# Antibody Fv variants against a Bacteroidota Kazal-like domain-containing protein

Target sequence: MKRILIAALCFLLCQATCKETSQCKGEPQPDCACTMQYDPVCGCDGKTYGNACSAACAGVKKWTAGECP

Starting Fv: VH: EVQLVESGAEVKKPGSSVKVSCKASGDTFSNSYISWVRQAPGQGLEWMGGITPKNGDTNYAQKFQGRVTITADESTSTAYMELSSLRSEDTAVYYCARAQFLESSGGSYLPVMDVWGQGTTVTVSS VL: QSALTQPASVSGSLGQSVTISCTGSSSDVGRLEFVSWYQQHPGKAPNLMIYDSNRASGVSNRFSGSKSGNTASLTISGLQAEDEADYYCSSVKKGSDHVFGGGTKLTVL

A model of the two together, with the target as the first chain:
């Protein structure tokens, strides 16, 4: 009983974390191709990416122009 | 884990062209950016251009625009740099380098050249 | 003229510290947002040492990078004979790829 309840709680916590990740970030794109030109964007994950293409390649679904504050 | 091996030394006459190869191993070649940097004897490093092998997109330094052509062959995991209309001032060691964005401790991704070929000496003399 | 200015040479004694500077020299490179440092031994390819303030994989903690205003600095503490090499800074600017400084020859006395 106690081990089953602990496992269920861990599963529920994992699902909540996974949903937040899925809203901002999906799977990295294995066939992605980007230049190294620096034209930064701030991803919804709070990280500055070198350009929009590289953010998209990393699976980031939303960003704003410029470096993160 | 990625390694870059360049073609052998070349001796060329003025007015000719040279084509240097850069073979990659250890990583997926199509997901890399391959940059070319040269160094004349006793001089500093000079970025020439680069290519994204997956889609063939190239960037060239303005100094070399019109004389340099960078290509890639995914089937052999090899990038090429061809410099035309050679002059004695083109005598240099030519490096290929894998570039990527690395995450800094501040959360920013910075472009760096983290793997280098051994260099190809090109001598242009009459 | 390089857009990044480095001293042509610096020297230091074994066991001491040395600092190599890299200063933006034009409005196109004005502020150094991101600087990386490369070490090159004679006859060898360059080797990435520092990106921003981070050490590349396998780089000794004797190497550190910092930035203040328009000047980035590479500091090497506990100088060893193997540190004798050329050092290049590199930076980016928006809409551009790489630029290199002119290089600094470090002599270990």
């Amino acid at each position: 009983m106690k081990r089953i309840l602990i496992a269920a709680l861990c599963f529920l916590l994992c699902q909540a974390t996974c949903k937040e990740t899925s809203q901002c970030k999906g799977e990295p794109q294995p066939d992605c191709a980007c230049t190294m030109q620096y034209d930064p964007v701030c991803g919804c994950d709070g990280k500055t990416y070198g350009n929009a293409c590289s953010a998209a390649c990393a699976g980031v679904k939303k960003w704003t122009a410029g470096e993160c504050p | 884990e990625v390694q870059l091996v360049e073609s052998g030394a070349e001796v060329k006459k003025p007015g000719s062209s040279v084509k240097v190869s850069c073979k990659a191993s250890g990583d997926t070649f199509s997901n890399s950016y391959i940059s070319w940097v040269r160094q004349a004897p006793g001089q500093g490093l000079e970025w020439m251009g680069g290519i994204t092998p997956k889609n063939g997109d190239t960037n060239y330094a303005q100094k070399f625009q019109g004389r340099v052509t960078i290509t890639a062959d995914e089937s052999t995991s090899t990038a090429y740099m061809e410099l035309s209309s050679l002059r004695s001032e083109d005598t240099a060691v030519y490096y290929c380098a894998r570039a990527q964005f690395l995450e800094s401790s501040g959360g920013s991704y910075l472009p760096v050249m983290d793997v280098w070929g051994q260099g190809t000496t090109v001598t242009v003399s009459s | 003229q390089s857009a990044l200015t480095q001293p042509a040479s610096v020297s230091g004694s074994l066991g001491q510290s040395v600092t190599i500077s890299c200063t933006g020299s034009s409005s196109d490179v004005g502020r150094l947002e991101f600087v990386s440092w490369y070490q090159q031994h004679p006859g060898k390819a360059p080797n990435l040492m520092i990106y921003d303030s981070n050490r590349a994989s396998g780089v000794s903690n004797r190497f550190s990078g910092s930035k203040s205003g328009n000047t980035a600095s590479l500091t090497i503490s506990g100088l060893q004979a193997e540190d004798e090499a050329d050092y290049y800074c590199s930076s980016v600017k928006k809409g551009s790829d790489h630029v290199f400084g002119g290089g600094t020859k470090l002599t270990v006395l």

The target is a Kazal-like domain-containing protein from Bacteroidota, possibly a single domain of it. The site spans the loop from P30 to Y38, the strand from K47 to Y49, loop residues G50, N51 and E67, and S54 in a helix. Target residues carry no prefix, while H: and L: mark the binder's heavy and light chains. Numbering is sequential along each chain and follows no antibody scheme.

In the starting design, CDR-H1 and CDR-H2 meet the stretch from A33 to M36. CDR-H3 reaches from M36 to the strand and helix, and the light chain contacts Q37, Y38 and E67.

All structures and outcomes here are predictions, and none rests on a measurement. Each variant is built on and compared with the template, the best design so far.

## H:F101M

H:F101M makes the Fv less likely to bind, by the model. In the template, this CDR-H3 phenylalanine lies against M36, G50 and S54, and a flexible methionine may bridge loop and helix less well than a rigid ring. The variant cannot be placed reliably on the target, so its contacts are unknown.

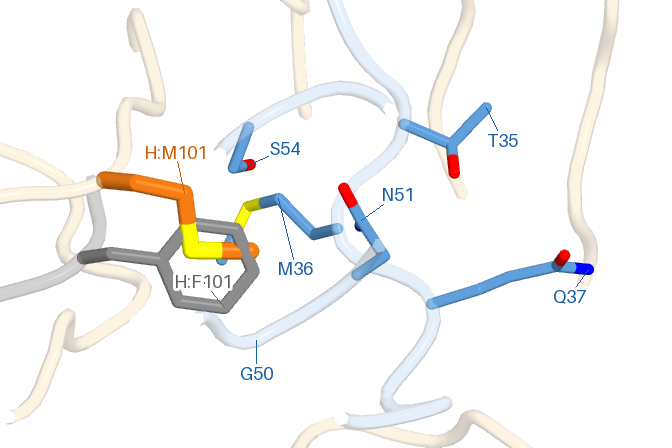
H:F101M with the old side chain in gray, the new one in orange and target residues T35, M36, Q37, G50, N51 and S54 in blue. In every panel, a dashed line is a polar contact in that particular model; a bond that most other predictions lack is treated as absent in the text.

## L:K93A

With L:K93A, the predicted likelihood of binding is about the same. Lysine and alanine both only graze Y38 from CDR-L3, suggesting that the long, charged side chain adds little. H:N31 gains a contact with D31, but the template stays as it is.

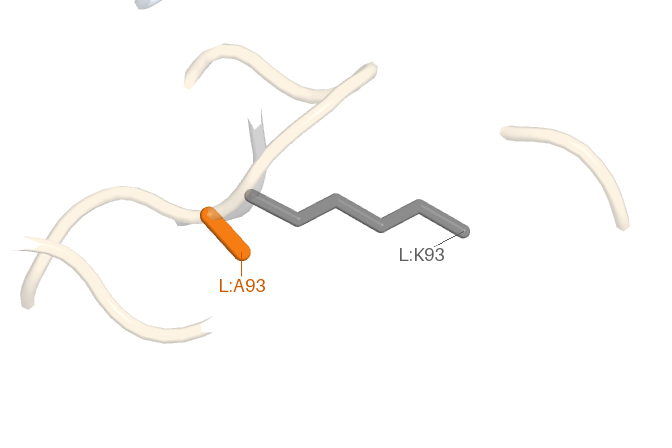
L:K93A, with no target residue near enough to be drawn.

## H:G107L

The model finds H:G107L about as likely to bind as the template. Glycine at this CDR-H3 position makes marginal contact with K47 and T48, and leucine does no more. There appears to be room for a side chain, but little for it to grip.

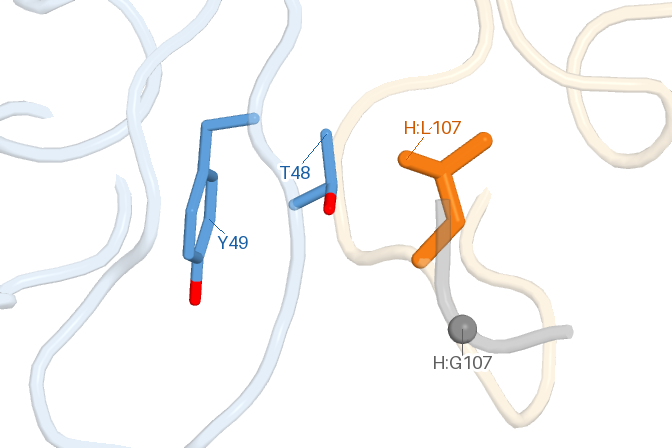
H:G107L beside target residues T48 and Y49.

## H:T52S

H:T52S leaves the modelled chance of binding essentially unchanged. The CDR-H2 threonine rests against A33 and hydrogen-bonds to the C34 backbone, whereas serine keeps only the A33 contact. That hydrogen bond therefore seems dispensable.

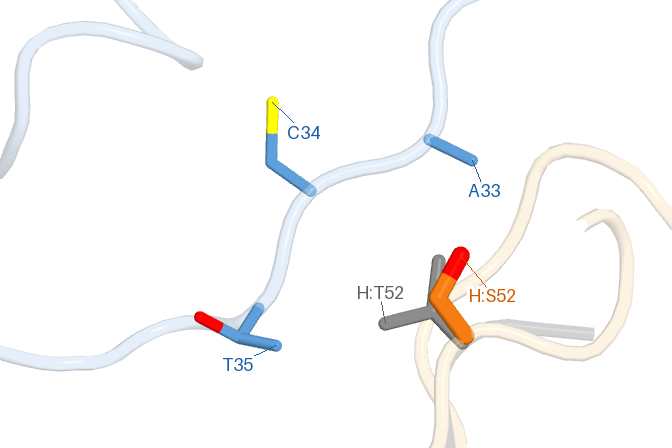
H:T52S beside target residues A33, C34 and T35.

## H:P111L

The H:P111L variant is less likely to bind, according to the model. The CDR-H3 proline only brushes M36, and the variant yields no dependable complex, so contacts do not explain the result. Proline restricts the backbone and may help hold the loop in shape.

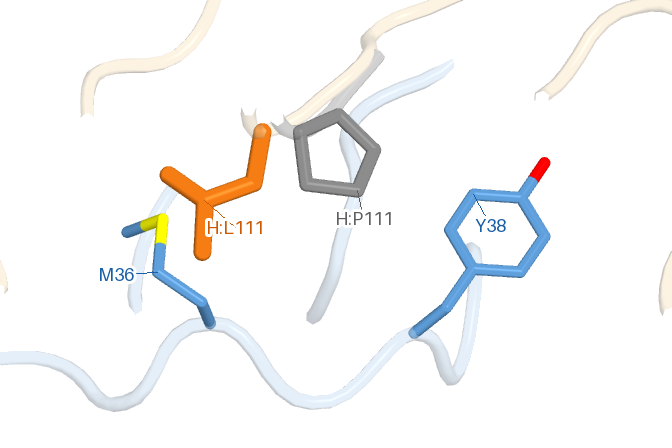
H:P111L, with the variant laid onto the template's pose, near target residues M36 and Y38.

## H:T52L

By the model, H:T52L is more likely to bind. Leucine gives up threonine's hydrogen bond to the C34 backbone but extends the packing from A33 to C34 and T35. Elsewhere, H:Y109 gains a contact with S54. A larger, branched aliphatic side chain plausibly covers this stretch of small residues better than a short polar one. The edit is carried forward in the new template.

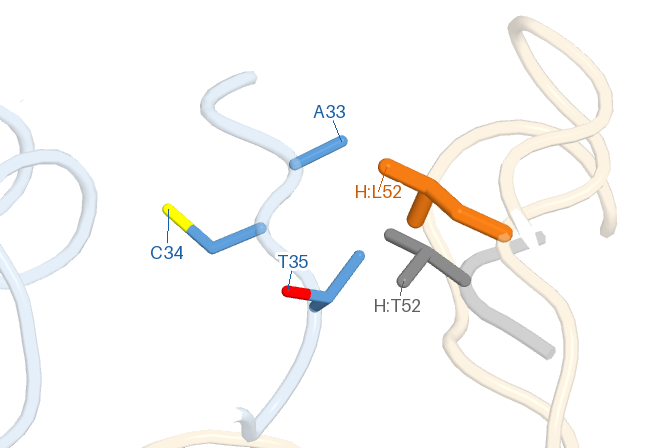
H:T52L beside target residues A33, C34 and T35.

## L:R31Q

L:R31Q has little effect on the predicted likelihood of binding. In the current template, this CDR-L1 arginine touches T48, forms a salt bridge with E67 and hydrogen-bonds to the C68 backbone. Glutamine holds no lasting contact.

H:Y109 also loses S54, L:F34 loses Y49 and L:D97 loses M36, while H:K54 gains a hydrogen bond to the D31 backbone. The contacts do not readily explain why so many losses are tolerated.

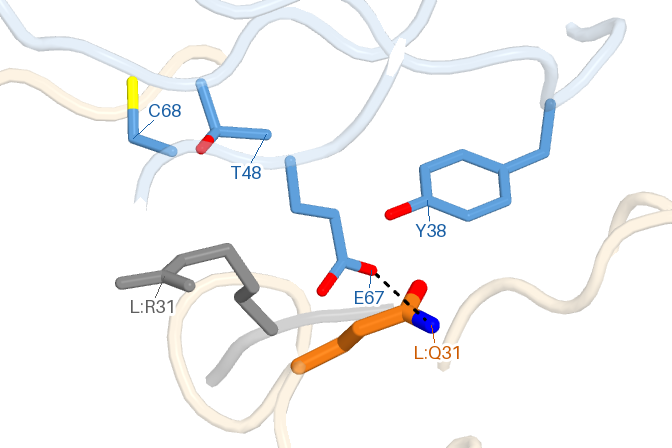
L:R31Q with target residues Y38, T48, E67 and C68.

## H:Y33E

Binding becomes less likely in the model with H:Y33E. The CDR-H1 tyrosine lies across T35 and M36. Glutamate keeps M36 and adds a hydrogen bond to its backbone, but loses T35, and H:Y109 leaves S54. The new bond probably cannot repay the loss of the ring and the cost of placing a charge beside methionine.

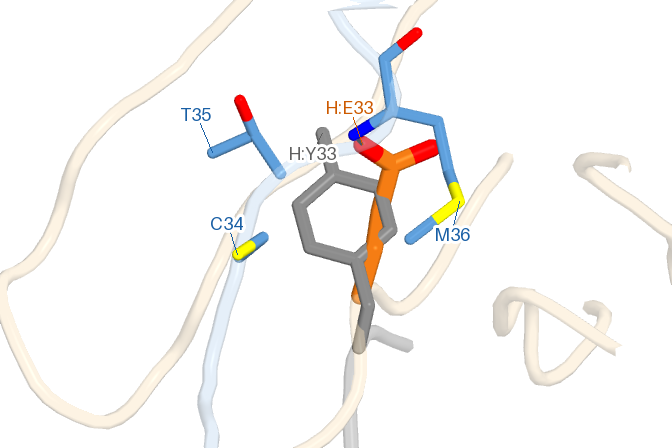
H:Y33E beside target residues C34, T35 and M36.

## H:L52Q

The model rates H:L52Q less likely to bind than the template. Glutamine retains A33 but not leucine's contacts with C34 and T35, suggesting that a polar amide suits this patch less well. Also lost are the contacts of H:Y109 with S54 and L:F34 with Y49, and the hydrogen bond from L:D97 to the Q37 backbone.

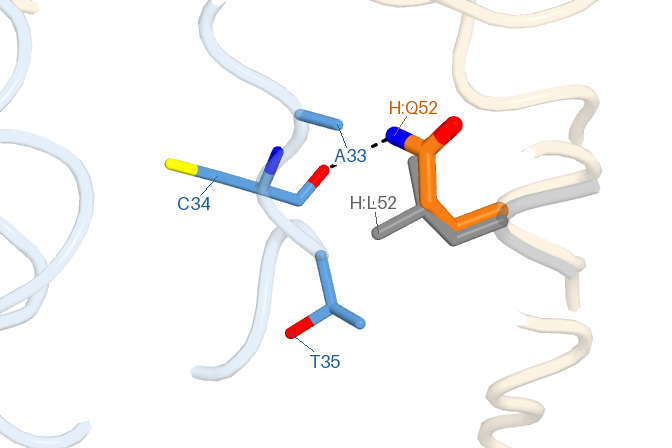
H:L52Q beside target residues A33, C34 and T35.

## H:L52Y

H:L52Y lowers the predicted chance of binding. Despite its size, tyrosine engages only A33, dropping C34 and T35, and H:Y109 loses S54. Of the residues tried here, only leucine packs along the whole stretch, so shape seems to matter more than bulk.

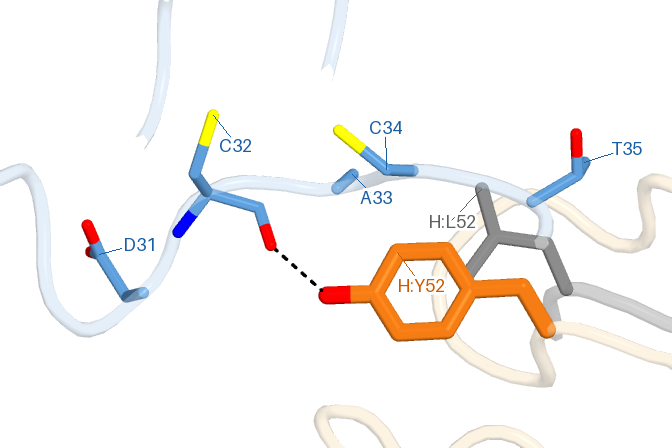
H:L52Y with target residues D31 through T35.

## H:Q100V

For H:Q100V, the model sees no real change in the likelihood of binding. The CDR-H3 glutamine skims M36, and valine has no consistent target contact, as fits a peripheral side chain. H:N31 picks up D31, while H:L52 loses T35 and L:D97 loses its hydrogen bond to Q37.

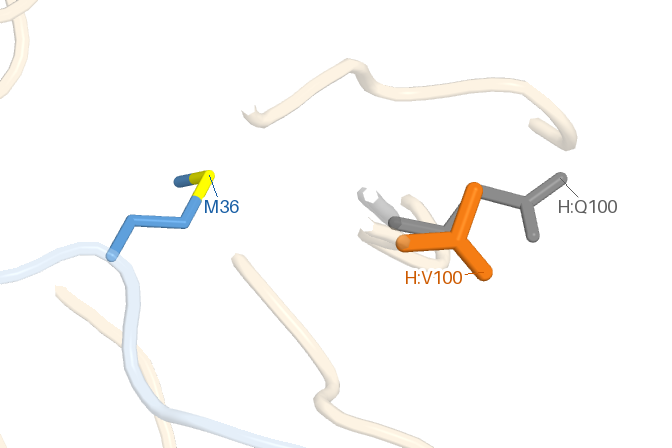
H:Q100V near target residue M36.

## H:G106Q

H:G106Q is predicted to be about as likely to bind as the template. The CDR-H3 glycine is only just within reach of K47, and glutamine finds no stable partner. New contacts of H:N31 with D31 and L:H98 with M36 bring no evident benefit.

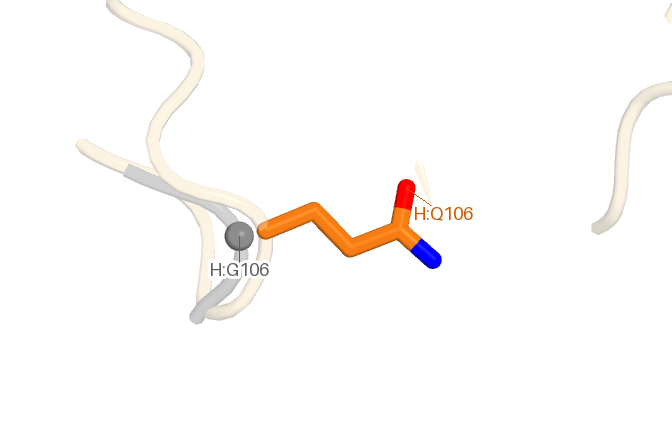
H:G106Q, with no target residue close enough to show.

## L:R31N

With L:R31N, the Fv is less likely to bind, by the model. Arginine's contacts with T48, E67 and C68 shrink to a faint touch on E67, and H:Y109 loses S54. Glutamine gives up the same interactions without penalty, so the missing salt bridge alone cannot account for this. The contacts leave the difference between the two amides unexplained.

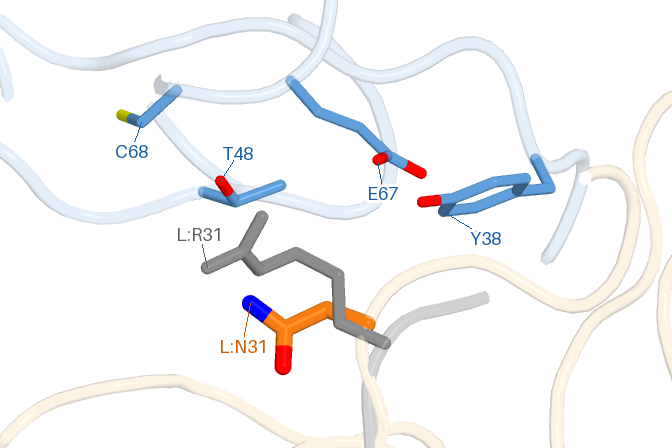
L:R31N with target residues Y38, T48, E67 and C68.

## H:Y33D

H:Y33D makes binding less likely in the model. Like glutamate, aspartate contacts M36 and hydrogen-bonds to its backbone but gives up T35. H:P111 and L:D97 both lose M36, and H:Y109 loses S54. The two acidic variants together suggest that this surface prefers a broad, neutral ring to a carboxylate.

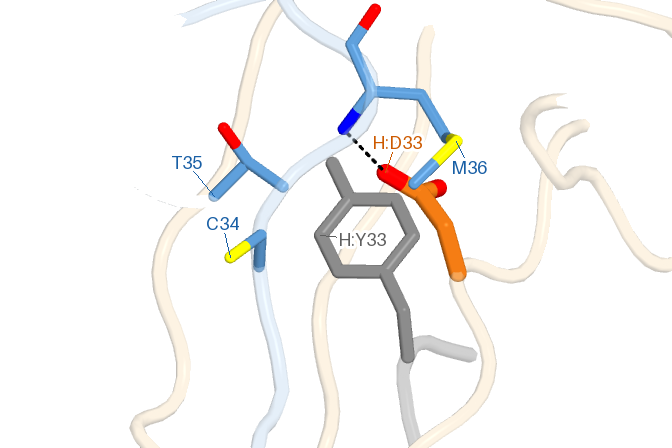
H:Y33D beside target residues C34, T35 and M36.

## L:F34W

The model judges L:F34W less likely to bind. From CDR-L1, both rings meet Y38, T48, Y49 and G50, so the direct contacts offer no explanation. The larger indole may disturb the wider fit: L:R31 loses its hydrogen bond to C68 and H:Y109 loses S54, although H:N31 gains a hydrogen bond to the D31 backbone.

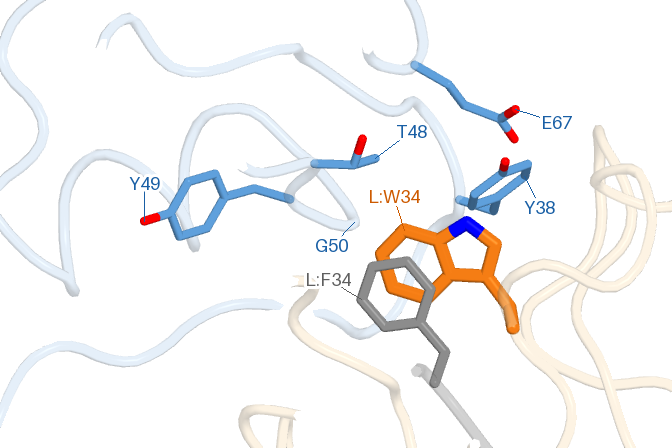
L:F34W among target residues Y38, T48, Y49, G50 and E67.

## H:S108R

H:S108R is far more likely to bind, by the model. The CDR-H3 serine has no persistent target contact, whereas arginine lies against T48 and the Fv shifts on the target. H:K54 gains a contact with A33 and a hydrogen bond to the D31 backbone, and H:F101 gains G50. H:Y109 loses S54 and A58, and H:P111 loses M36.

No salt bridge appears for the arginine, so the benefit may come from its reach and the altered pose. This variant becomes the template.

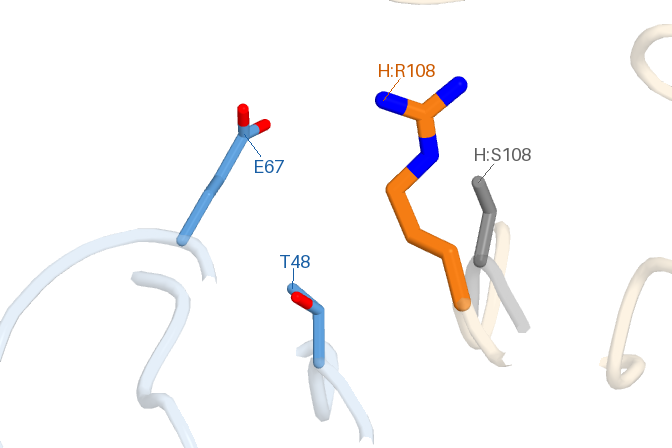
H:S108R, with the previous binder laid onto the new pose, near target residues T48 and E67.

## H:Y109L

In the model, H:Y109L makes binding far less likely. Both side chains contact Y49 from CDR-H3, and the main-chain hydrogen bond with T48 persists, so the contacts do not explain the large drop. An aromatic ring may fit Y49, or brace the loop, in a way that leucine cannot.

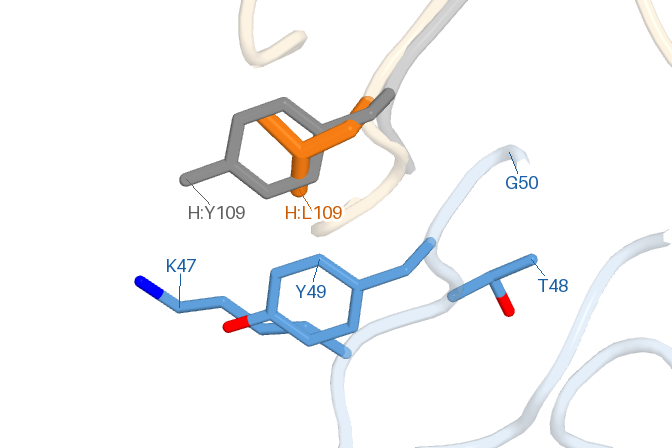
H:Y109L beside target residues K47, T48, Y49 and G50.

## Final design: H:T52L/H:S108R

The best design carries H:T52L/H:S108R. By the model, it is far more likely to bind than the starting Fv, and its interface is predicted with confidence.

Final Fv: VH: EVQLVESGAEVKKPGSSVKVSCKASGDTFSNSYISWVRQAPGQGLEWMGGILPKNGDTNYAQKFQGRVTITADESTSTAYMELSSLRSEDTAVYYCARAQFLESSGGRYLPVMDVWGQGTTVTVSS VL: QSALTQPASVSGSLGQSVTISCTGSSSDVGRLEFVSWYQQHPGKAPNLMIYDSNRASGVSNRFSGSKSGNTASLTISGLQAEDEADYYCSSVKKGSDHVFGGGTKLTVL

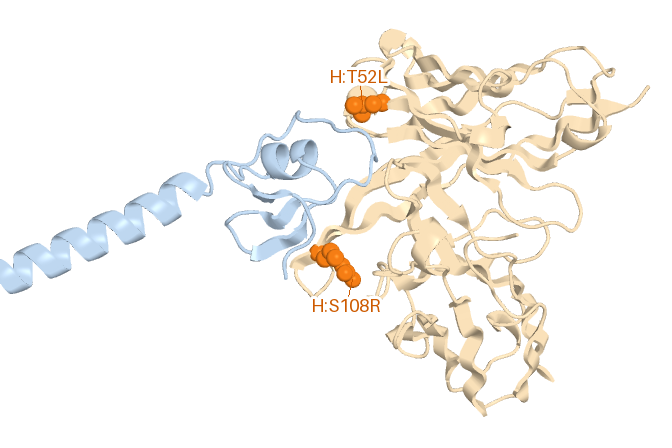
The final complex, with the target in pale blue, the binder in pale orange and the side chains changed by H:T52L/H:S108R as orange spheres.

## What the target wants from a binder

Along the target loop from A33 to Y38, the predictions favor well-fitted aliphatic and aromatic side chains. H:L52 covers A33 to T35, H:Y33 covers T35 and M36, and H:F101 links M36 to G50, N51 and S54. H:P111, L:F34 and L:V92 gather around Y38.

At the strand, H:G107 and H:Y109 form main-chain hydrogen bonds with T48, and H:E103, which no variant tests, forms a salt bridge with K47. The largest predicted effects arise here, favoring the long H:R108 against T48 and the aromatic H:Y109 against Y49.

Positions H:100, H:106, H:107 and L:93 each tolerate the one substitution tried, while L:31 accepts glutamine but not asparagine. The predictions disfavor acids at H:33, glutamine or tyrosine in place of H:L52, methionine at H:101, leucine at H:109 or H:111, and tryptophan at L:34. Overall, they favor side chains that match the target's shape over added bulk or an extra hydrogen bond alone.